A nanobody against an aromatic site on a Methanosarcinales nucleotidyltransferase domain

A tyrosine on one of the target's helices lay in the middle of this site, with a tryptophan, two phenylalanines and a cysteine close by and a strand alongside. The target was a polymerase beta nucleotidyltransferase domain-containing protein from Methanosarcinales, possibly a single domain of it, and the binder was a nanobody. All structures and effects came from comparing computed models, and none was measured.

Target sequence: MISKNDKLLILKYAKKYKLTRVILFGSSSERTDANDIDIGVIGLAPESFFDFCWELYRDLSKPLDVIDLSKDCLFNKLVKRDGVVLYG

Starting nanobody: QVKLQESGGGLVQPGESLTLSCAVSVRGSIVNAMGWYRQAPGKQREMVASISKDGEPYYLDSVKGRFTVSRDNTKNTVKLQMNSLKPEDTAIYYCNAMLQDPYRVRNYWGQGTQVTVSS

Backbone model:
């Protein structure tokens, strides 16, 4: 599980970058002492990708792993089906 | 294969300085950000300093003015200059690199290097 503060930061940047959806997955759903936060995103403009990732890397309590869910593949389908929607 | 190798840790007296270095072995991926995290016994790992691919640094408030992060994009090396060390800086220090590929960003960790500031 991610902290309330990290969740609020993710929501802040999802709005700033006008994302359609943010989904939490990976080790966060396993409830272990994960060293990373795993999110999938929909609607992130390609030109904003570096700035989005850097701003969250800077502000979150843990490093951020990001997957662009716009690609249609099995893994992304499973994240969309089973992940925890944080935004959108 | 991505590998991170830290060096520069050790035992020092309060007020002394150390320089940590981390070399990142990577092929084909863009290194978006690099950073240093630390973990003291019984505490959560916390970011100490980070630096973007464009050289923009960011610092934990308690180390501002004492620590300086820098990176060399030619060598894929990040350094942490730690001045005016205090006992509360005692921790295992981990290098982290955030690597970007077309549809994903992943983080990679070094094995850690011990920094001990005697009281």
């Amino acid at each position: 599980m991610i902290s309330k503060n990290d969740k609020l930061l993710i929501l802040k940047y999802a709005k700033k970058y006008k994302l359609t959806r943010v989904i939490l997955f990976g080790s966060s759903s396993e409830r272990t002492d994960a060293n990373d936060i795993d999110i999938g995103v929909i609607g992130l403009a390609p030109e904003s990708f570096f700035d989005f990732c850097w701003e969250l890397y800077r502000d979150l309590s843990k490093p951020l792993d990001v997957i662009d869910l716009s690609k249609d593949c099995l893994f992304n389908k499973l994240v969309k089906r089973d992940g925890v929607v944080l935004y959108g | 294969q991505v590998k991170l190798q830290e060096s520069g840790g050790g035992l020092v007296q309060p007020g002394e300085s150390l320089t940590l270095s981390c070399a990142v072995s990577v092929r084909g991926s863009i290194v978006n950000a690099m950073g240093w995290y630390r973990q003291a016994p019984g505490k959560q790992r916390e970011m100490v300093a980070s630096i973007s691919k464009d050289g923009e640094p960011y610092y934990l408030d308690s180390v501002k003015g004492r620590f300086t992060v820098s990176r060399d994009n030619t060598k894929n090396t990040v350094k942490l200059q730690m001045n005016s060390l205090k006992p509360e800086d005692t921790a295992i220090y981990y290098c982290n690199a955030m690597l970007q590929d077309p549809y994903r960003v992943r983080n990679y960790w070094g094995q850690g290097t011990q920094v001990t500031v005697s009281s």

Numbering runs sequentially along each chain, without an antibody scheme. In the starting model, CDR1 and CDR2 covered the target's helical residues F50, W54, Y57 and R58, while CDR3 reached the helix and also paired with the strand from L64 to D68. Each change was made in the binder and judged against the template, meaning the best design up to that point.

Introduced into the binder, G35→N compromised the predicted affinity. The backbone of this CDR1 glycine had hydrogen-bonded to target Y57, whereas the asparagine only grazed target W54. The pose shifted, and binder A33 lost its hold on both rings. There was probably little room for a side chain here.

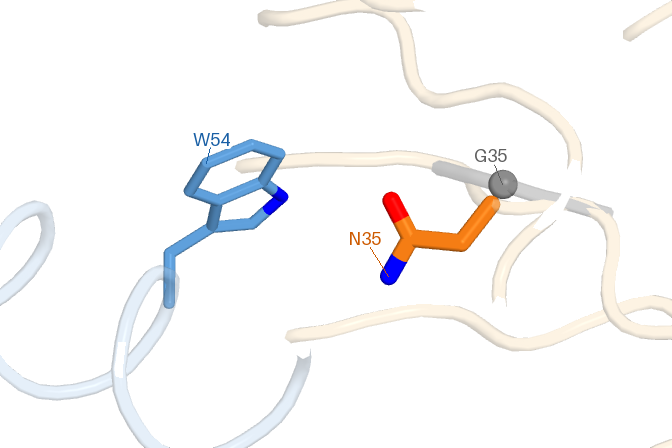
G35→N near target W54, with the old binder laid onto the new pose, the old residue gray, the new one orange and the target blue. Each close-up shows one of several predicted models, with close polar atoms joined by dashes; the discussion ignores those that don't recur across predictions.

In silico, S50→G left affinity about where it was. The CDR2 serine had rested against target W54 and Y57, and glycine scarcely reached either, which suggested that these contacts contributed little. The template kept serine.

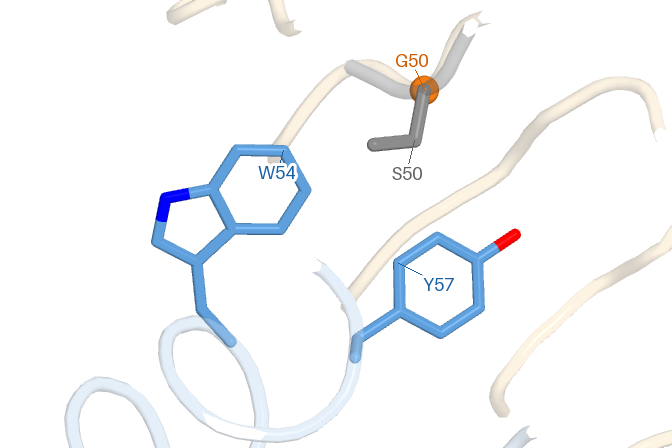
S50→G beside target W54 and Y57.

For R106→L, the predicted outcome was no real change in affinity. The CDR3 arginine had only brushed target D65, so no salt bridge was given up. Leucine sat closer to the aspartate, but a hydrocarbon offers little to a carboxylate, and the change was not kept.

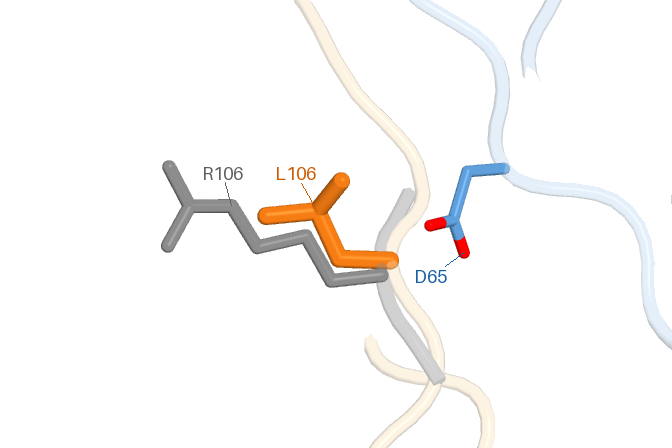
R106→L beside target D65.

With N32→Y, the binder's modelled affinity improved. The CDR1 asparagine had met only target F50, while tyrosine spread across F49, F50 and C53. A broad ring plausibly suited this aromatic, sulfur-containing patch better than a short amide did. Binder S50 also gained a hydrogen bond to target Y57, although binder Q100 and V105 lost contact with F49. This variant became the template.

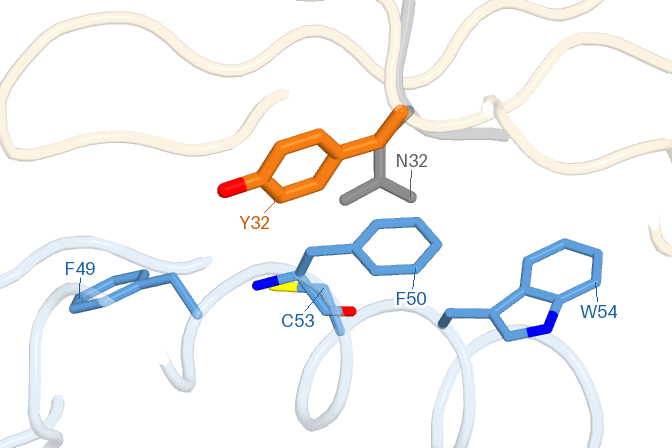
N32→Y among target F49, F50, C53 and W54.

In the models, S52→M lowered affinity sharply. The CDR2 serine had fitted against target F50 and W54, and with methionine the complex could no longer be placed reliably. Crowding against those rings was a reasonable guess, but there were no dependable contacts to test it against.

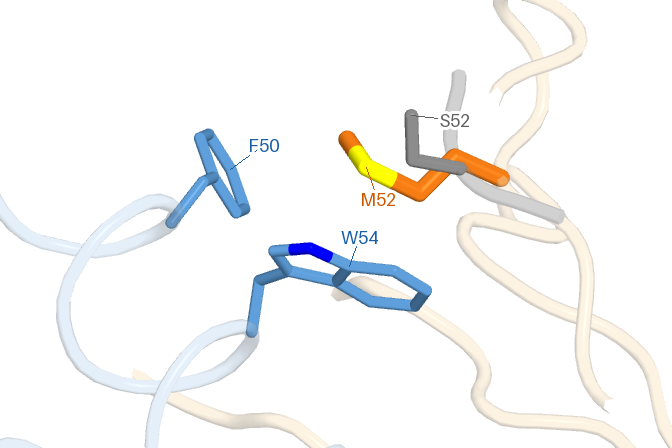
S52→M with target F50 and W54.

The prediction for Y32→L was a loss of affinity. Leucine stayed on target F50 but gave up F49 and C53, much like the original asparagine. Hydrophobicity alone therefore seemed insufficient, and the tyrosine's advantage probably lay in its reach and flat face.

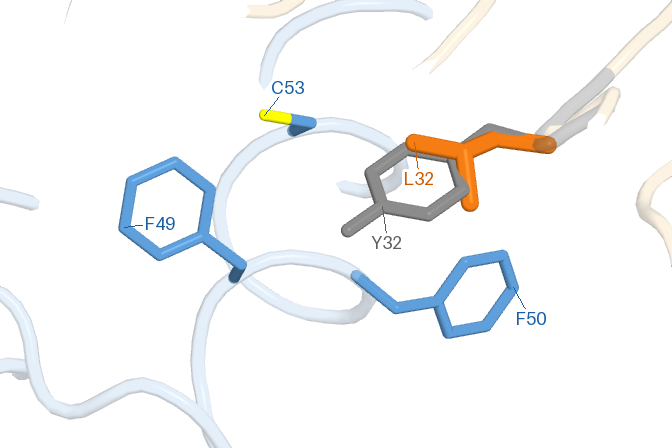
Y32→L facing target F49, F50 and C53.

Placed in CDR1, A33→L severely compromised the computed affinity. The alanine's methyl group had been tucked against target W54 and Y57, and the leucine variant yielded no trustworthy arrangement of the complex. The likely reading was that a branched chain did not fit the same space.

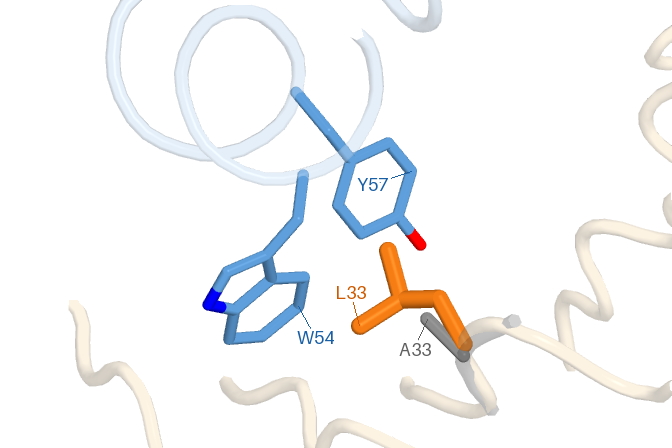
A33→L near target W54 and Y57, with the variant laid onto the earlier design's pose.

In silico, S50→I made little difference to affinity. Isoleucine kept contact with target W54 and Y57 and extended to R58, but it could not make the serine's hydrogen bond to Y57, and binder E56 lost a salt bridge with R58. Gains and losses may have cancelled. With glycine also tolerated, the position looked permissive, and serine stayed.

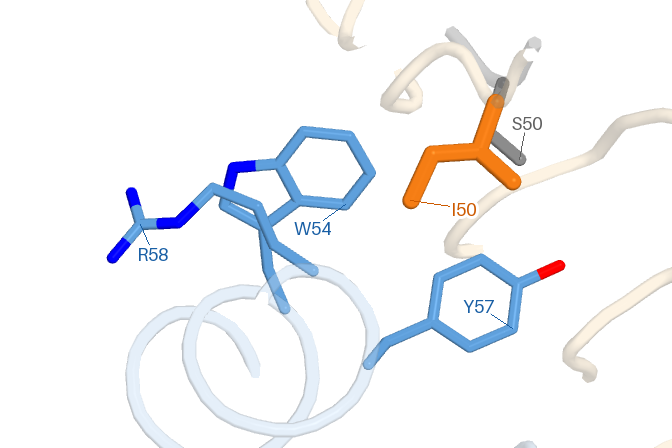
S50→I beside target W54, Y57 and R58.

For S52→H, the predicted outcome was weaker binding. Histidine touched target W54 but lost the serine's contact with F50, and binder Y32 came away from F49 and C53. Together with the methionine result, this suggested that bulk at position 52 disturbed the fit around the aromatic patch.

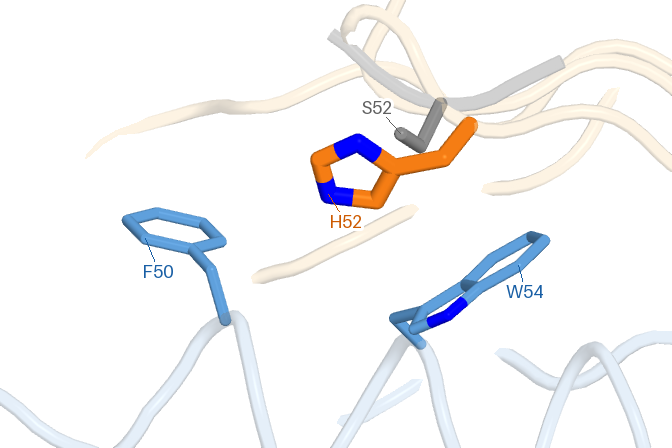
S52→H beside target F50 and W54.

Introduced into CDR3, V105→A improved the predicted affinity. Valine had leaned on target C53, while alanine touched F49 and preserved the main-chain hydrogen bonding with V66. The backbones of binder G35 and N96 both gained hydrogen bonds to target Y57, as binder S50 lost its own. The smaller side chain may have let the binder settle more closely around that tyrosine. The template now carried N32→Y/V105→A.

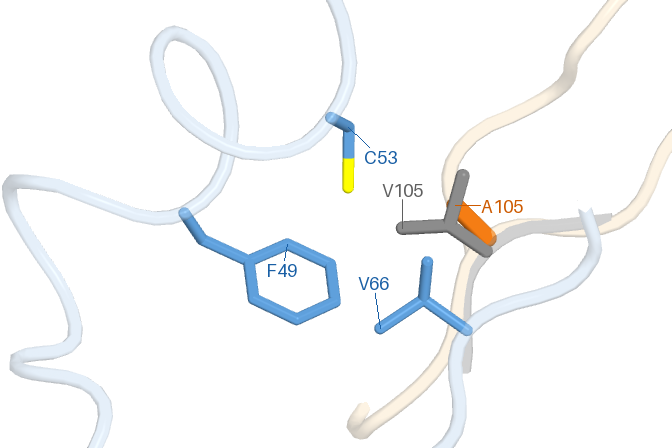
V105→A among target F49, C53 and V66.

By computation, Y58→L reduced affinity greatly. Tyrosine and leucine at this CDR2 position both lay against target R58, so the local contact did not explain the drop. Farther away, binder Y32 lost target C53 and binder G35 lost its bond to Y57, hinting at a wider disturbance.

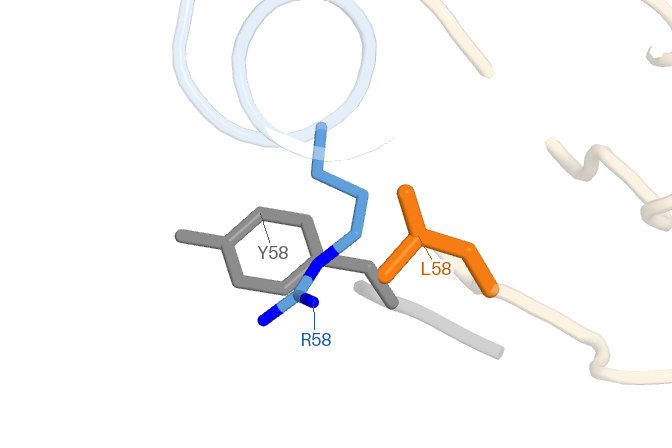
Y58→L beside target R58.

The prediction for D54→F was essentially unchanged affinity. The CDR2 aspartate had hardly reached target F50, and phenylalanine made proper contact with it. Ring against ring was sensible chemistry, but the contact may have been too peripheral to matter, and it was not carried forward.

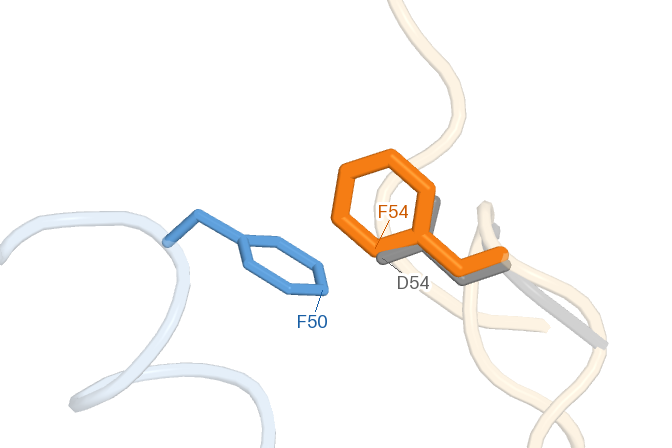
D54→F beside target F50.

With Y103→A, the modelled affinity was conserved. The CDR3 tyrosine had lain along target D68 and K71. Alanine gave up that packing but retained the main-chain hydrogen bond with D68, implying that the backbone pairing mattered more than the ring. The template kept tyrosine.

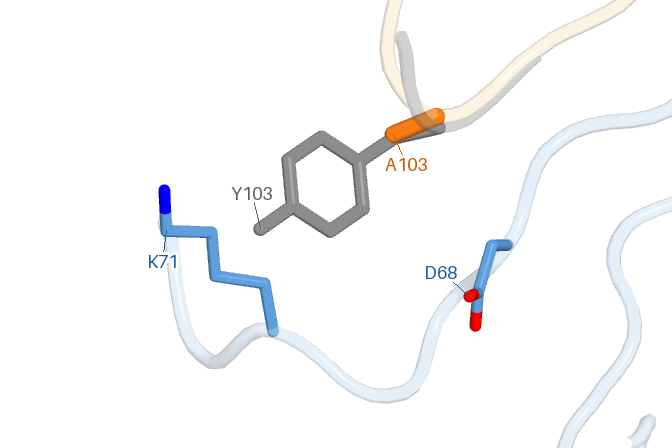
Y103→A beside target D68 and K71.

In silico, A105→Q lowered affinity by a wide margin. Glutamine kept the alanine's contacts with target F49 and V66, reached C53 and added hydrogen bonds to the backbone of L64 and V66. However, binder Y32 lost F49 and C53, and binder N96 lost its backbone bond to target Y57. The longer chain appeared to compete with Y32 for space.

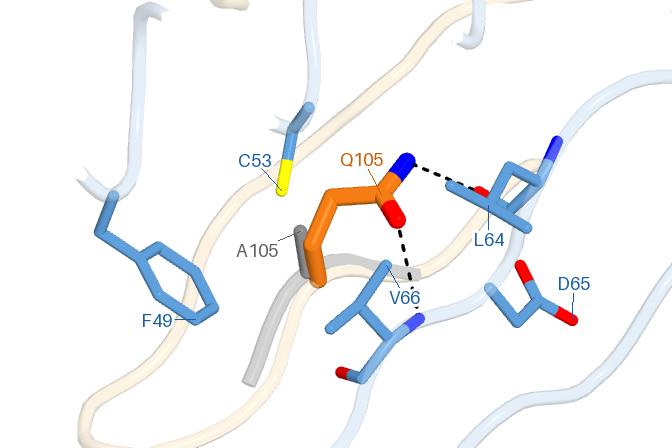
A105→Q among target F49, C53, L64, D65 and V66.

For A33→L, now made on the N32→Y/V105→A template, the predicted outcome was a large loss of affinity. This time a pose was available, in which leucine added target F50 to the alanine's contacts with W54 and Y57. Binder G35 and N96 both lost their backbone bonds to Y57, and binder Y32 lost target C53, as though the leucine propped the surfaces apart.

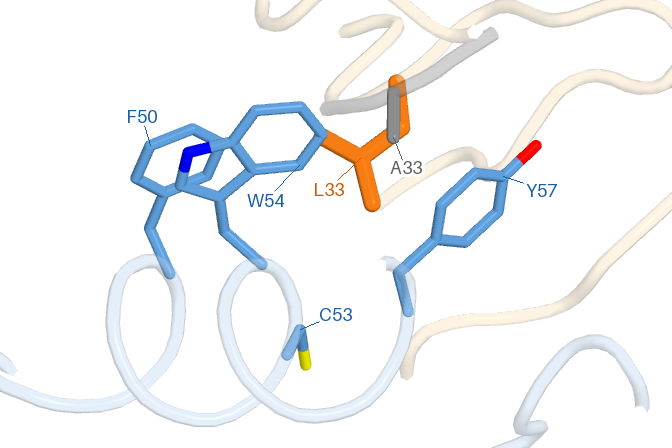
A33→L among target F50, C53, W54 and Y57.

Introduced at the base of CDR3, N96→I badly compromised the predicted affinity. Asparagine had hydrogen-bonded to target Y57 through both side chain and backbone. Isoleucine still touched Y57 and P63 but made neither bond, and binder G35 lost its bond too. The tyrosine's hydroxyl probably needed polar partners that packing could not replace.

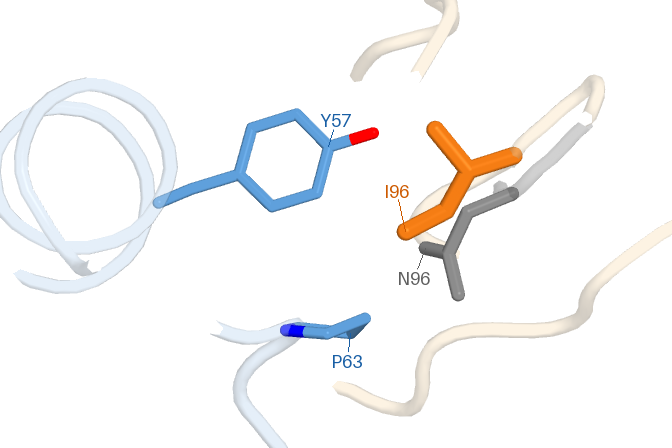
N96→I beside target Y57 and P63.

In the models, A105→Y weakened binding greatly. The ring added target C53 to the alanine's contact with F49, and the pairing with V66 survived. Yet binder Y32 lost F49 and binder G35 lost its bond to target Y57. The side chain that suited this patch from position 32 apparently crowded it from position 105.

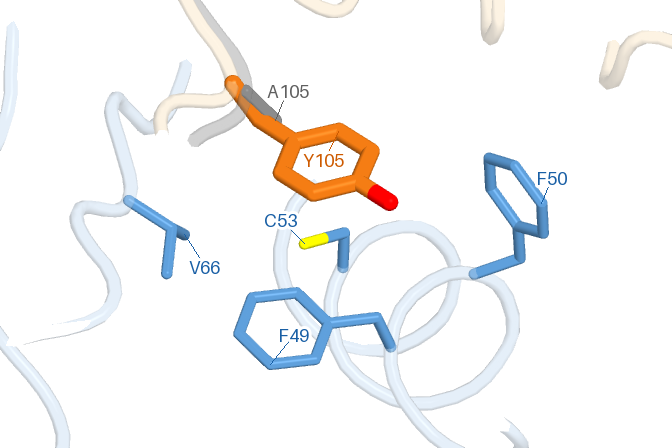
A105→Y among target F49, F50, C53 and V66.

The prediction for A105→E was a steep fall in affinity. Glutamate kept the alanine's contacts, reached target C53 and bonded to the V66 backbone, but it brought a negative charge close to target D65, and binder Y32 lost C53. Repulsion may have contributed, though neutral glutamine and tyrosine had also fared badly, making size the likelier common cause.

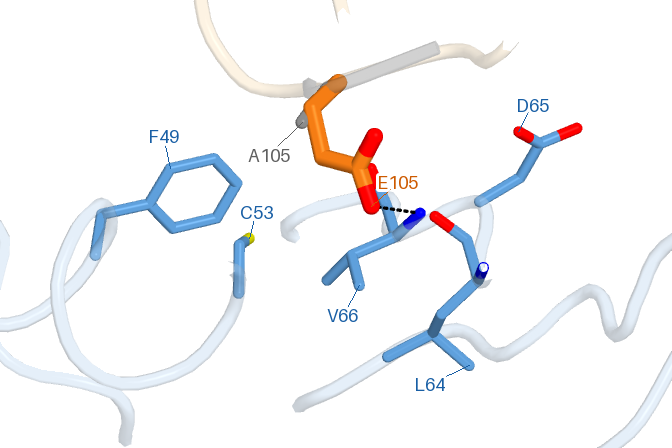
A105→E among target F49, C53, L64, D65 and V66.

With Y58→A, the binder's computed affinity improved. Alanine remained against target R58, as the tyrosine had, and no other contact changed noticeably. The contacts did not explain the gain, and since leucine had been much worse than tyrosine, no simple rule of size applied. The change was kept.

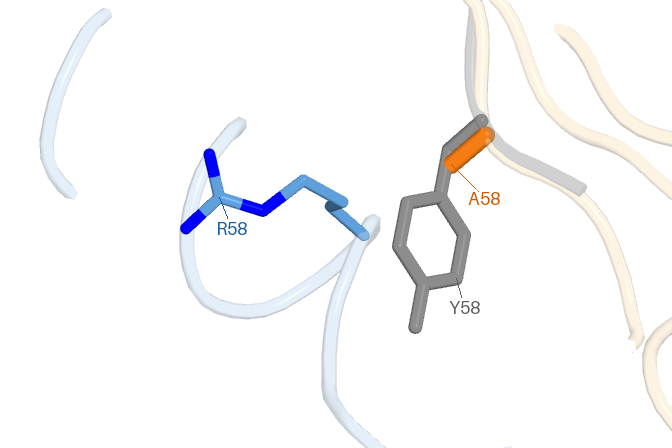
Y58→A beside target R58.

The best design overall was N32→Y/Y58→A/V105→A. Its predicted binding was far better than that of the starting nanobody, and its interface was modelled with confidence.

Final nanobody: QVKLQESGGGLVQPGESLTLSCAVSVRGSIVYAMGWYRQAPGKQREMVASISKDGEPAYLDSVKGRFTVSRDNTKNTVKLQMNSLKPEDTAIYYCNAMLQDPYRARNYWGQGTQVTVSS

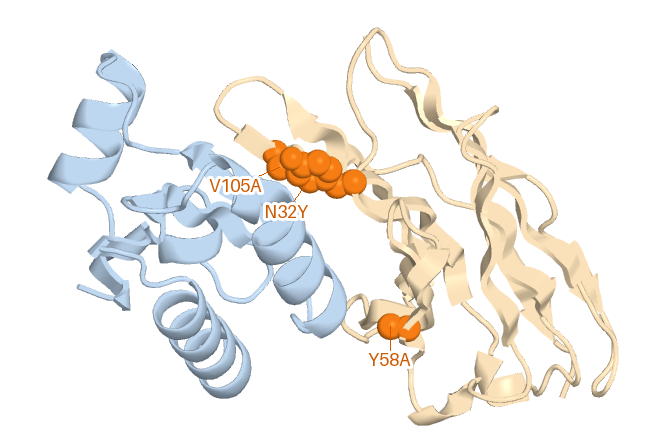
The whole final complex, with the target pale blue, the binder pale orange and the side chains that differ from the start as orange spheres.

Taken together, the predictions favored a binder that covered the target's F49, F50 and C53 with a broad aromatic side chain, tyrosine at position 32, and supplied hydrogen bonds to target Y57 from N96 and the backbone of G35. Around these, they favored small residues: glycine at 35, alanine at 33, serine at 52 and alanine at 105. The target strand was held largely through its main chain, with binder positions 103 and 105 paired to D68 and V66. Alanine was the best residue tried at binder position 58, for reasons that remained unclear, while the changes tried at 50, 54, 103 and 106 made little difference.

The predictions argued against bulk at binder positions 33, 35, 52 and 105, a hydrophobic replacement for N96, and leucine at 32 or 58. Added contacts did not raise modelled affinity when they came at the expense of Y32's fit or the hydrogen bonds to target Y57.